# A nanobody against a methylated-DNA–[protein]-cysteine S-methyltransferase

The nanobody covered a patch on the *Cutibacterium granulosum* methylated-DNA–[protein]-cysteine S-methyltransferase formed by a loop near the N-terminus, a helix with the turn after it, and a helix near the C-terminus. All structures were computed, and the binding changes reflect a model's assessment of each variant's interface, not measurements.

Target: MRLSRAVSSPVGLLTLIVSGRGLARVCFAGELVDHDAGSGRKNPGLSGPGGEERMDPAATAVLDDTERQLKEYFAQQRRSFDIPLDWSADTGSALTCPRSAQQRNGHTPNDFTMQVLHGLLQIGYGQRWSYGKLATELGHPGAARAVGSACGRNPIPIIVPCHRVVHADGSMGGYRGGGTVKRFLLELEAVQEQANGRR

Starting nanobody: QVKLQESGGGLVQPGESLTLSCAVSVRDFIIEADGWYRQAPGKQREMVASILRRGLTAYLDSVKGRFTVSRDNTKNTVKLQMNSLKPEDTAIYYCNAYTRNRSEVGDYWGQGTQVTVSS

Structure prediction before any mutation:
């Protein structure tokens, strides 16, 4: 069973989607799609607010822990996340936030996309890699464009740090949450690194 | 102890300006980020503007260029200058602060101030 929660942040409202196995999605403000919104039909036996969190303690624990870690990150008290991730796209939920139809249909990312997403976790807080550097580190030199496409399919931004991948000339490139969010996250991490260097 | 108090809301005509102010009372904490959120009736609360301790800002796209967030660290106040107000800006505006000390991280909210732009 999947639970969701909206969490405030300096980059806007973030919607977390979790399961008993881990964090499955992070959605930026304006990304949510409710496929049942126009029908007027109520689905009997589907979840109501509040009660489902009490009935799924494993998913609730992941949700609470993810929220806590995000608050710590934006307060610059956390530089890395320790959150179990659920890469499964299988869900019965009408509520989605990926912009790709493949994620809406529950498809698991392919092997290359999974390599890229795991490779993103190697990019440390305050670091910036080029798309080409990440491609080379994954054993796919010359695959920078394919790496960029895989970054765009990241279902768990911020925690899986696709914002840390930029063009070789330092320009930002695209980002699922928009350029303003990407710049904010990069500069949030850069300010911490500069302060440490002076003290 | 972190307390936030908003002020400066009111009723205005389209095209007019308002300045919201948030007094932040803090002891033994560092404020890492401040923000302004708003909530219109029947809508989800949304971030309007945020400012990091060191000055980086972010804005909701629909207010960018019209609203300016600023922070006076001497007075521990956060301001939102709202220019060229539109009826769509009508909402309760909330001040928010992300704080830390050595042992705690906090996320604190004010009680809100109403802004009404007549149609």
């Amino acid at each position: 069973m999947r639970l969701s929660r909206a969490v405030s942040s300096p980059v806007g409202l973030l919607t977390l989607i979790v399961s008993g196995r881990g964090l499955a999605r992070v959605c930026f403000a304006g990304e949510l799609v409710d496929h049942d919104a126009g029908s007027g039909r109520k689905n009997p036996g589907l979840s109501g607010p509040g009660g489902e969190e009490r009935m799924d303690p494993a998913a609730t624990a992941v949700l609470d822990d993810t929220e806590r870690q995000l608050k710590e990150y934006f307060a610059q008290q956390r530089r890395s996340f320790d959150i179990p991730l659920d890469w499964s796209a299988d869900t019965g939920s009408a509520l989605t936030c990926p912009r790709s139809a493949q994620q809406r249909n529950g498809h698991t990312p392919n092997d290359f996309t999974m390599q890229v997403l795991h490779g993103l976790l190697q990019i440390g807080y305050g670091q910036r890699w080029s798309y080409g550097k990440l491609a080379t580190e994954l054993g796919h030199p010359g695959a920078a464009r394919a790496v960029g496409s895989a970054c765009g399919r990241n279902p768990i931004p911020i925690i899986v740090p696709c914002h840390r991948v930029v063009h070789a000339d330092g320009s930002m490139g695209g980002y699922r949450g928009g350029g303003t969010v990407k710049r904010f996250l990069l500069e949030l991490e850069a300010v911490q690194e500069q302060a440490n260097g002076r003290r | 102890q972190v307390k936030l108090q908003e002020s400066g809301g009111g009723l205005v005509q389209p095209g007019e300006s308002l300045t919201l102010s948030c007094a932040v009372s803090v002891r033994d904490f560092i404020i890492e980020a401040d923000g302004w959120y708003r909530q219109a009736p029947g809508k989800q609360r949304e971030m309007v503007a945020s400012i990091l301790r060191r000055g980086l800002t972010a804005y909701l796209d629909s207010v960018k260029g019209r609203f300016t967030v600023s922070r006076d660290n001497t007075k521990n106040t956060v301001k939102l200058q709202m220019n060229s107000l539109k009826p769509e800006d009508t909402a309760i505006y909330y001040c928010n602060a992300y704080t830390r000390n050595r042992s705690e991280v906090g996320d604190y909210w004010g009680q809100g101030t109403q802004v009404t732009v007549s149609s």

Numbering is sequential along each chain, not an antibody scheme. Mutations were always in the nanobody, and each design was built on and compared with the incumbent, the best design so far.

## 1. L56F+R100E

L56 in CDR2 lay against target F184 and E187, and R100 in CDR3 against target Q77. Relative to the incumbent, the pair seemed to disfavor complex formation in the model. No reliable pose emerged, so neither the added bulk nor the charge reversal could be singled out.

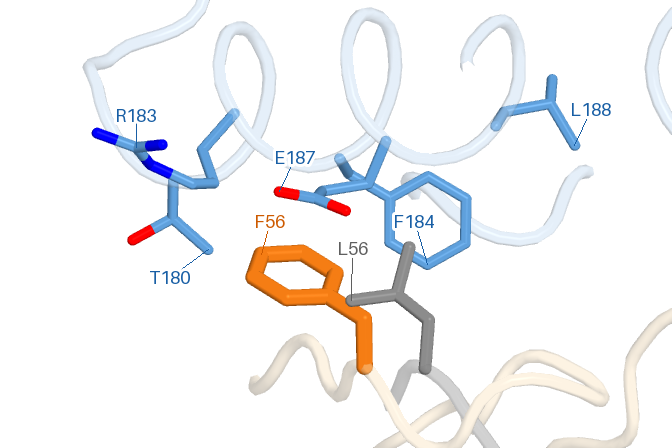
L56F near target F184, E187 and L188, with the old side chain gray, the new one orange and target residues blue. These views use one predicted model apiece and draw its polar contacts as dashes; the discussion ignores those that don't recur across predictions.

## 2. S50A+R54I

In CDR2, S50 hydrogen-bonded to the backbone of target P10, and R54 touched target V191. Our calculations indicated that these mutations disfavored complex formation. The binding mode was uncertain, but alanine lacks the hydroxyl for that bond, which may have mattered.

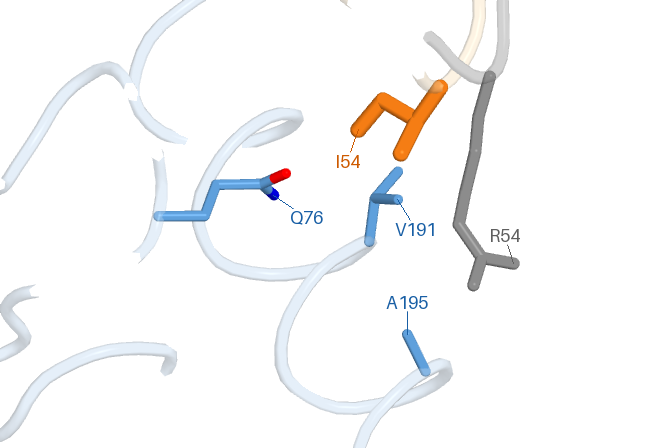
R54I near target Q76, V191 and A195.

## 3. S50V+R54L+V105K

The same CDR2 positions changed along with V105 in CDR3, which rested on target E72, A75 and Q77. With these mutations, predicted binding was much poorer. The model could not place the nanobody with confidence. Losing the serine hydroxyl was again a possible cause, though not a separable one.

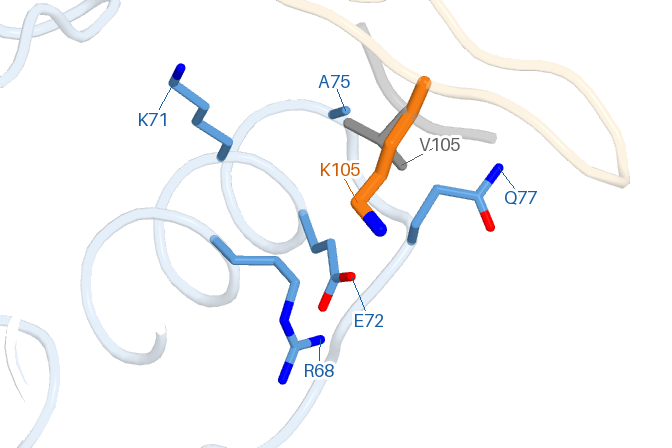
V105K overlaid on the incumbent's pose, near target K71, E72, A75 and Q77.

## 4. L52F+L56I+V105R

L52 in CDR2 contacted target F184 and L188, while L56 and V105 retained their starting contacts. In summary, the prediction was a large setback. Without a dependable pose, reshaping the leucines could not be distinguished from adding a long, charged side chain at 105.

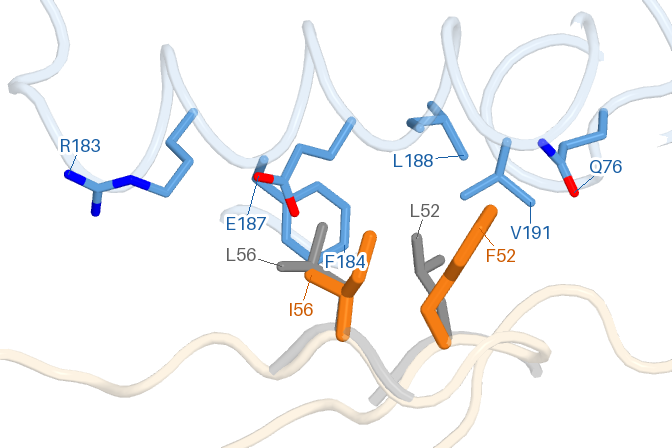
L52F and L56I overlaid on the incumbent's pose, near target F184, E187 and L188.

## 5. A58I

A58 in CDR2 touched only target F184. The variant's affinity was estimated to be much higher than the incumbent's, and it became the new incumbent. I58 reached target V11 and T180 as well as F184, although nanobody Y98 lost contact with target K71. The larger side chain probably filled space between loop and helix that alanine had left empty.

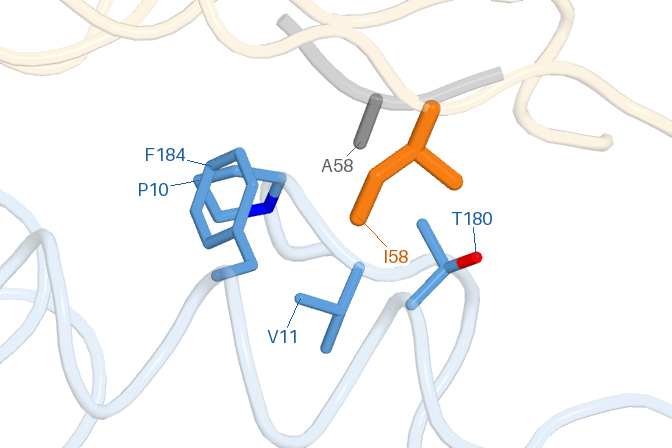
A58I among target P10, V11, T180 and F184.

## 6. E104T+D107W

In CDR3, E104 had no lasting target contact, while D107 formed a salt bridge with target K71. The computed verdict was greatly reduced binding. T104 stayed off the target, and W107 lay against target S8, S9 and P10. The salt bridge disappeared, and nanobody Y98 traded its hydrogen bonds to the backbone of S8 and S9 for one to that of K71. The bulky ring may have disturbed this polar network.

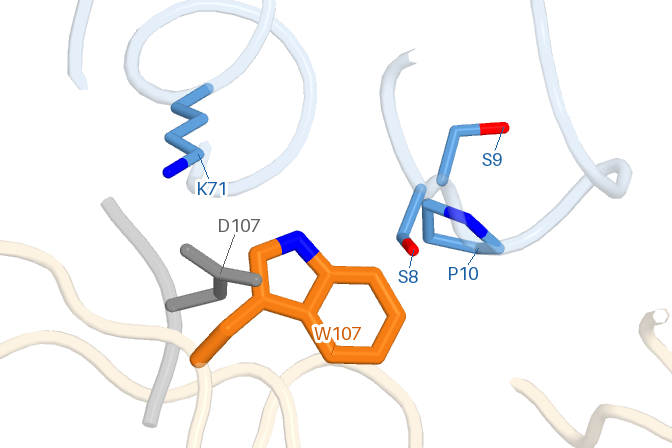
D107W near target S8, S9, P10 and K71.

## 7. L52F+N101S

L52 now touched target F184, E187 and L188, and the backbone of N101 in CDR3 hydrogen-bonded to target Q77. Relative to the incumbent, the pair seemed to strongly disfavor the modelled complex. F52 kept F184 and L188 but lost E187, and S101 only grazed Q77. A rigid ring might have fitted the helix less well, or serine might have altered CDR3.

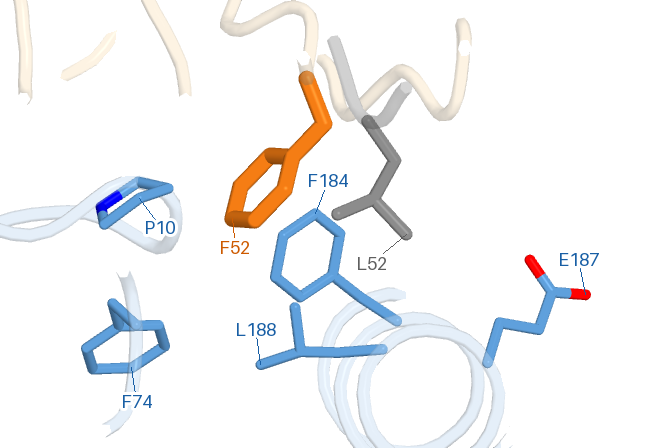
L52F near target P10, F184, E187 and L188.

## 8. I58H

I58 sat against target V11, T180 and F184. Our calculations indicated that histidine disfavored complex formation. H58 touched the same residues, and nanobody D107 even gained a hydrogen bond to target S8, so the contacts did not explain the decline.

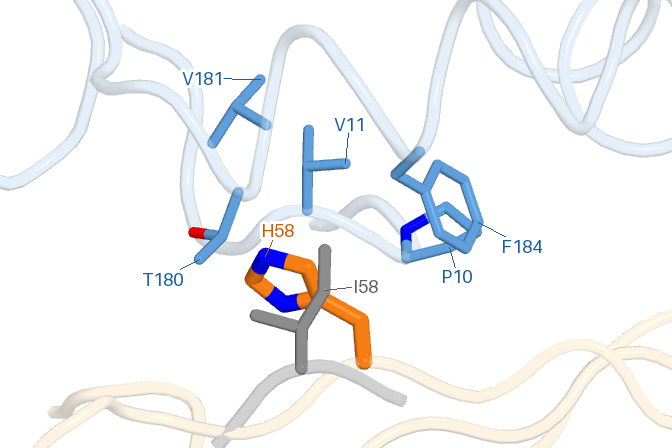
I58H among target V11, T180, V181 and F184.

## 9. I58L+Y98R

I58 changed alongside Y98 in CDR3, which hydrogen-bonded to the backbone of target S8 and S9 and lay against S9, P10, F74 and A75. With both mutations, binding was expected to be far poorer. No trustworthy pose was found. Arginine's charge may have suited Y98's largely nonpolar surroundings badly, but I58L could also have contributed.

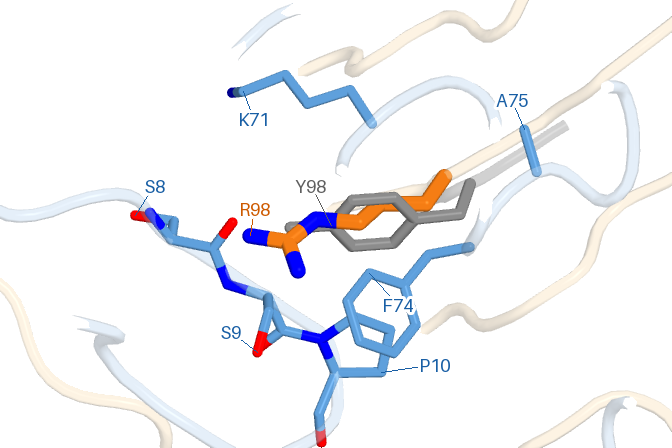
Y98R overlaid on the incumbent's pose, near target S8, S9, P10, F74 and A75.

## 10. I58H+N101L

I58 lay on target V11, T180 and F184, and N101 made its backbone hydrogen bond to target Q77. The computed result was an improvement, and both mutations were carried forward. H58 added target V181, while L101 had no persistent contact. Nanobody R54 gained a hydrogen bond to target Q76, L52 exchanged target E187 for P10, and Y98 regained target K71.

Since I58H alone had lowered predicted binding on the same incumbent, N101L made the difference here. It presumably acted indirectly, perhaps through the shape of CDR3.

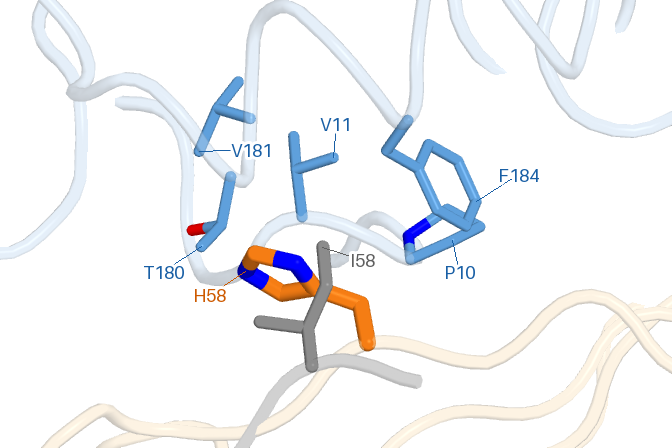
I58H near target P10, V11, T180, V181 and F184.

## 11. R100D

R100 rested against target Q77. The variant's affinity was estimated to be far lower than the incumbent's. D100 still touched Q77, but nanobody R54 lost its bond to target Q76, and Y98 lost its bond to the target S8 backbone and its contact with P10. Negative charge may have been unwelcome near target E72, shifting the wider interface.

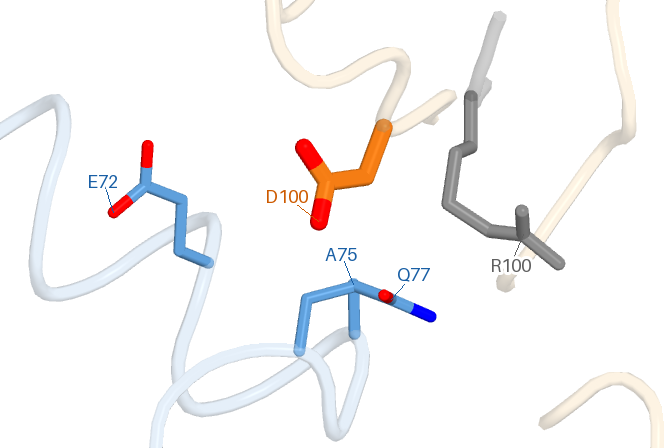
R100D near target E72, A75 and Q77.

## 12. D34W+Y98W+V105I

D34 in CDR1 had no steady target contact. Y98 hydrogen-bonded to the backbone of target S8 and touched S8, P10, K71 and F74, while V105 touched target K71, E72, A75 and Q77. The computed verdict was improved binding, making this the incumbent.

W98 hydrogen-bonded to S8 and added S9 to the tyrosine's contacts. I105 retained only K71, and W34 made no lasting contact. The broader ring at 98 plausibly covered the loop better, but no mutation was tested alone.

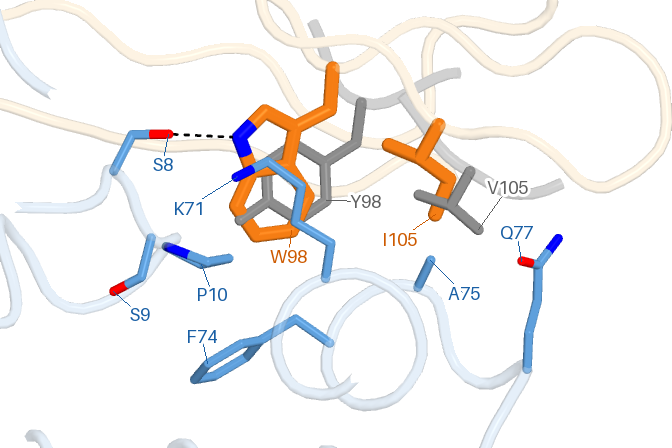
Y98W and V105I near target S8, S9, P10, K71 and F74.

## 13. R100Q+I105T+D107N

R100 now only brushed target Q77, and I105 touched target K71. D107 formed a salt bridge with K71 and a hydrogen bond to target S8, despite lying near the like-charged target E67. Relative to the incumbent, these mutations seemed to strongly disfavor complex formation in the model.

Q100 contacted Q77, T105 kept K71 and N107 kept the S8 bond. However, the salt bridge was gone, as was the bond from framework Y37 to the target S9 backbone. As in design 6, removing the charge at 107 was a plausible but unisolated cause.

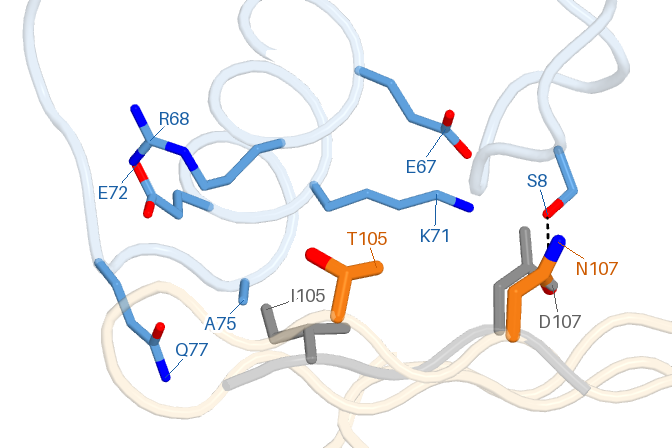
D107N and I105T near target S8, E67 and K71.

## 14. R54Y

R54 hydrogen-bonded to target Q76. Our calculations indicated that tyrosine was about neutral toward complex formation, and the incumbent stayed. Y54 made only a glancing contact with Q76, suggesting that the hydrogen bond had contributed little.

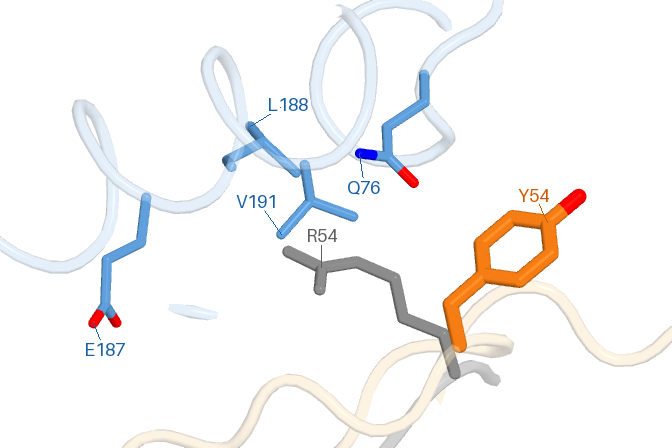
R54Y near target Q76, E187, L188 and V191.

## 15. R54N+W98M

R54 bonded to target Q76, while W98 bonded to target S8 and spanned S8–P10, K71 and F74. With these mutations, predicted binding was comparable, and the incumbent was retained. N54 skimmed target Q76 and V191. M98 left the loop but touched target K71, F74 and A75, and nanobody R100 regained Q77. Nonpolar contact with the helix may have offset the loss of the ring.

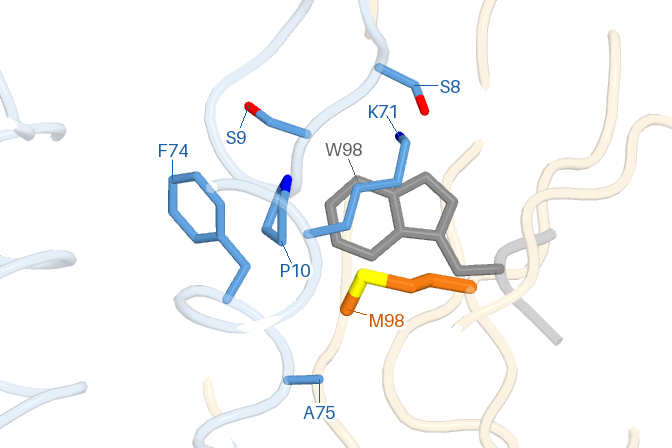
W98M near target S8, P10, K71, F74 and A75.

## 16. L52G+W98L

L52 lay on target P10 and F184, and W98 spanned loop and helix as before. In summary, the prediction was a setback. G52 lost steady contact, while L98 touched the same residues as M98 had. Because that pattern had been tolerated, removing the side chain at 52 was the likelier cause, though it was not tested alone.

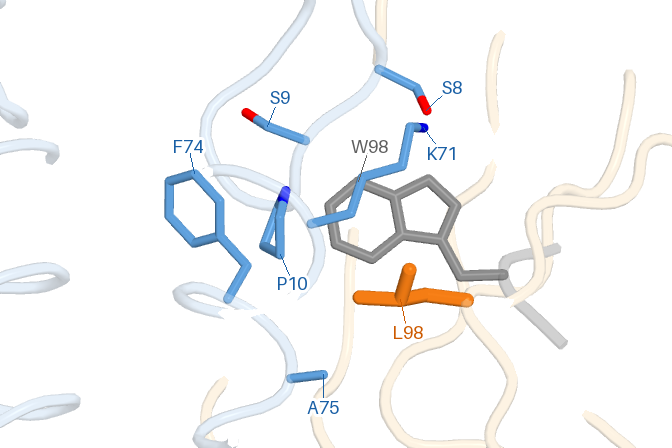
W98L near target S8, P10, K71, F74 and A75.

## The best design

Design 12 was the overall best, carrying D34W+A58H+Y98W+N101L+V105I. Its interface was confidently modelled, and its predicted binding was far better than the starting nanobody's.

Final nanobody: QVKLQESGGGLVQPGESLTLSCAVSVRDFIIEAWGWYRQAPGKQREMVASILRRGLTHYLDSVKGRFTVSRDNTKNTVKLQMNSLKPEDTAIYYCNAWTRLRSEIGDYWGQGTQVTVSS

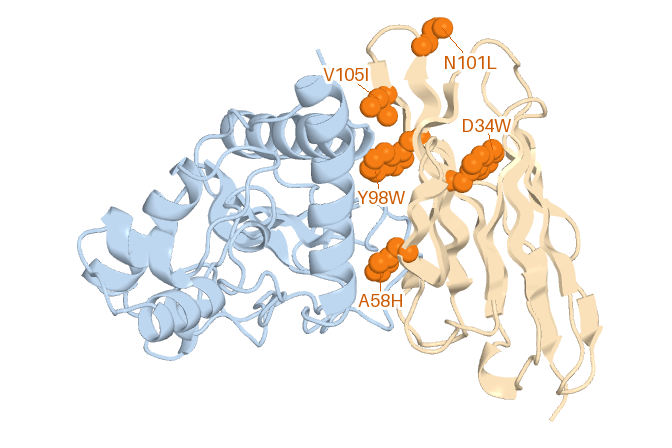
The final complex, with the target pale blue, the nanobody pale orange and side chains that differ from the start as orange spheres.

## What this target wants from a binder

The predictions favored covering target P10, V11 and F184 with CDR2 side chains: leucines at 52 and 56, and something larger than alanine at 58. Isoleucine at 58 gave the clearest gain, while histidine was favored only in combination with L101.

At nanobody position 98, they favored a large, uncharged side chain against target K71 and F74, with tryptophan also reaching the loop and methionine apparently tolerated. They also favored keeping D107 for its salt bridge to target K71 and S50 for its bond to the target P10 backbone, although neither was mutated alone. Position 54 was permissive in the late designs.

The clearest thing to avoid was an acidic residue at 100. Phenylalanine or glycine at 52, arginine at 98 and positive charge at 105 also appeared only in designs predicted to bind worse, but always alongside other mutations.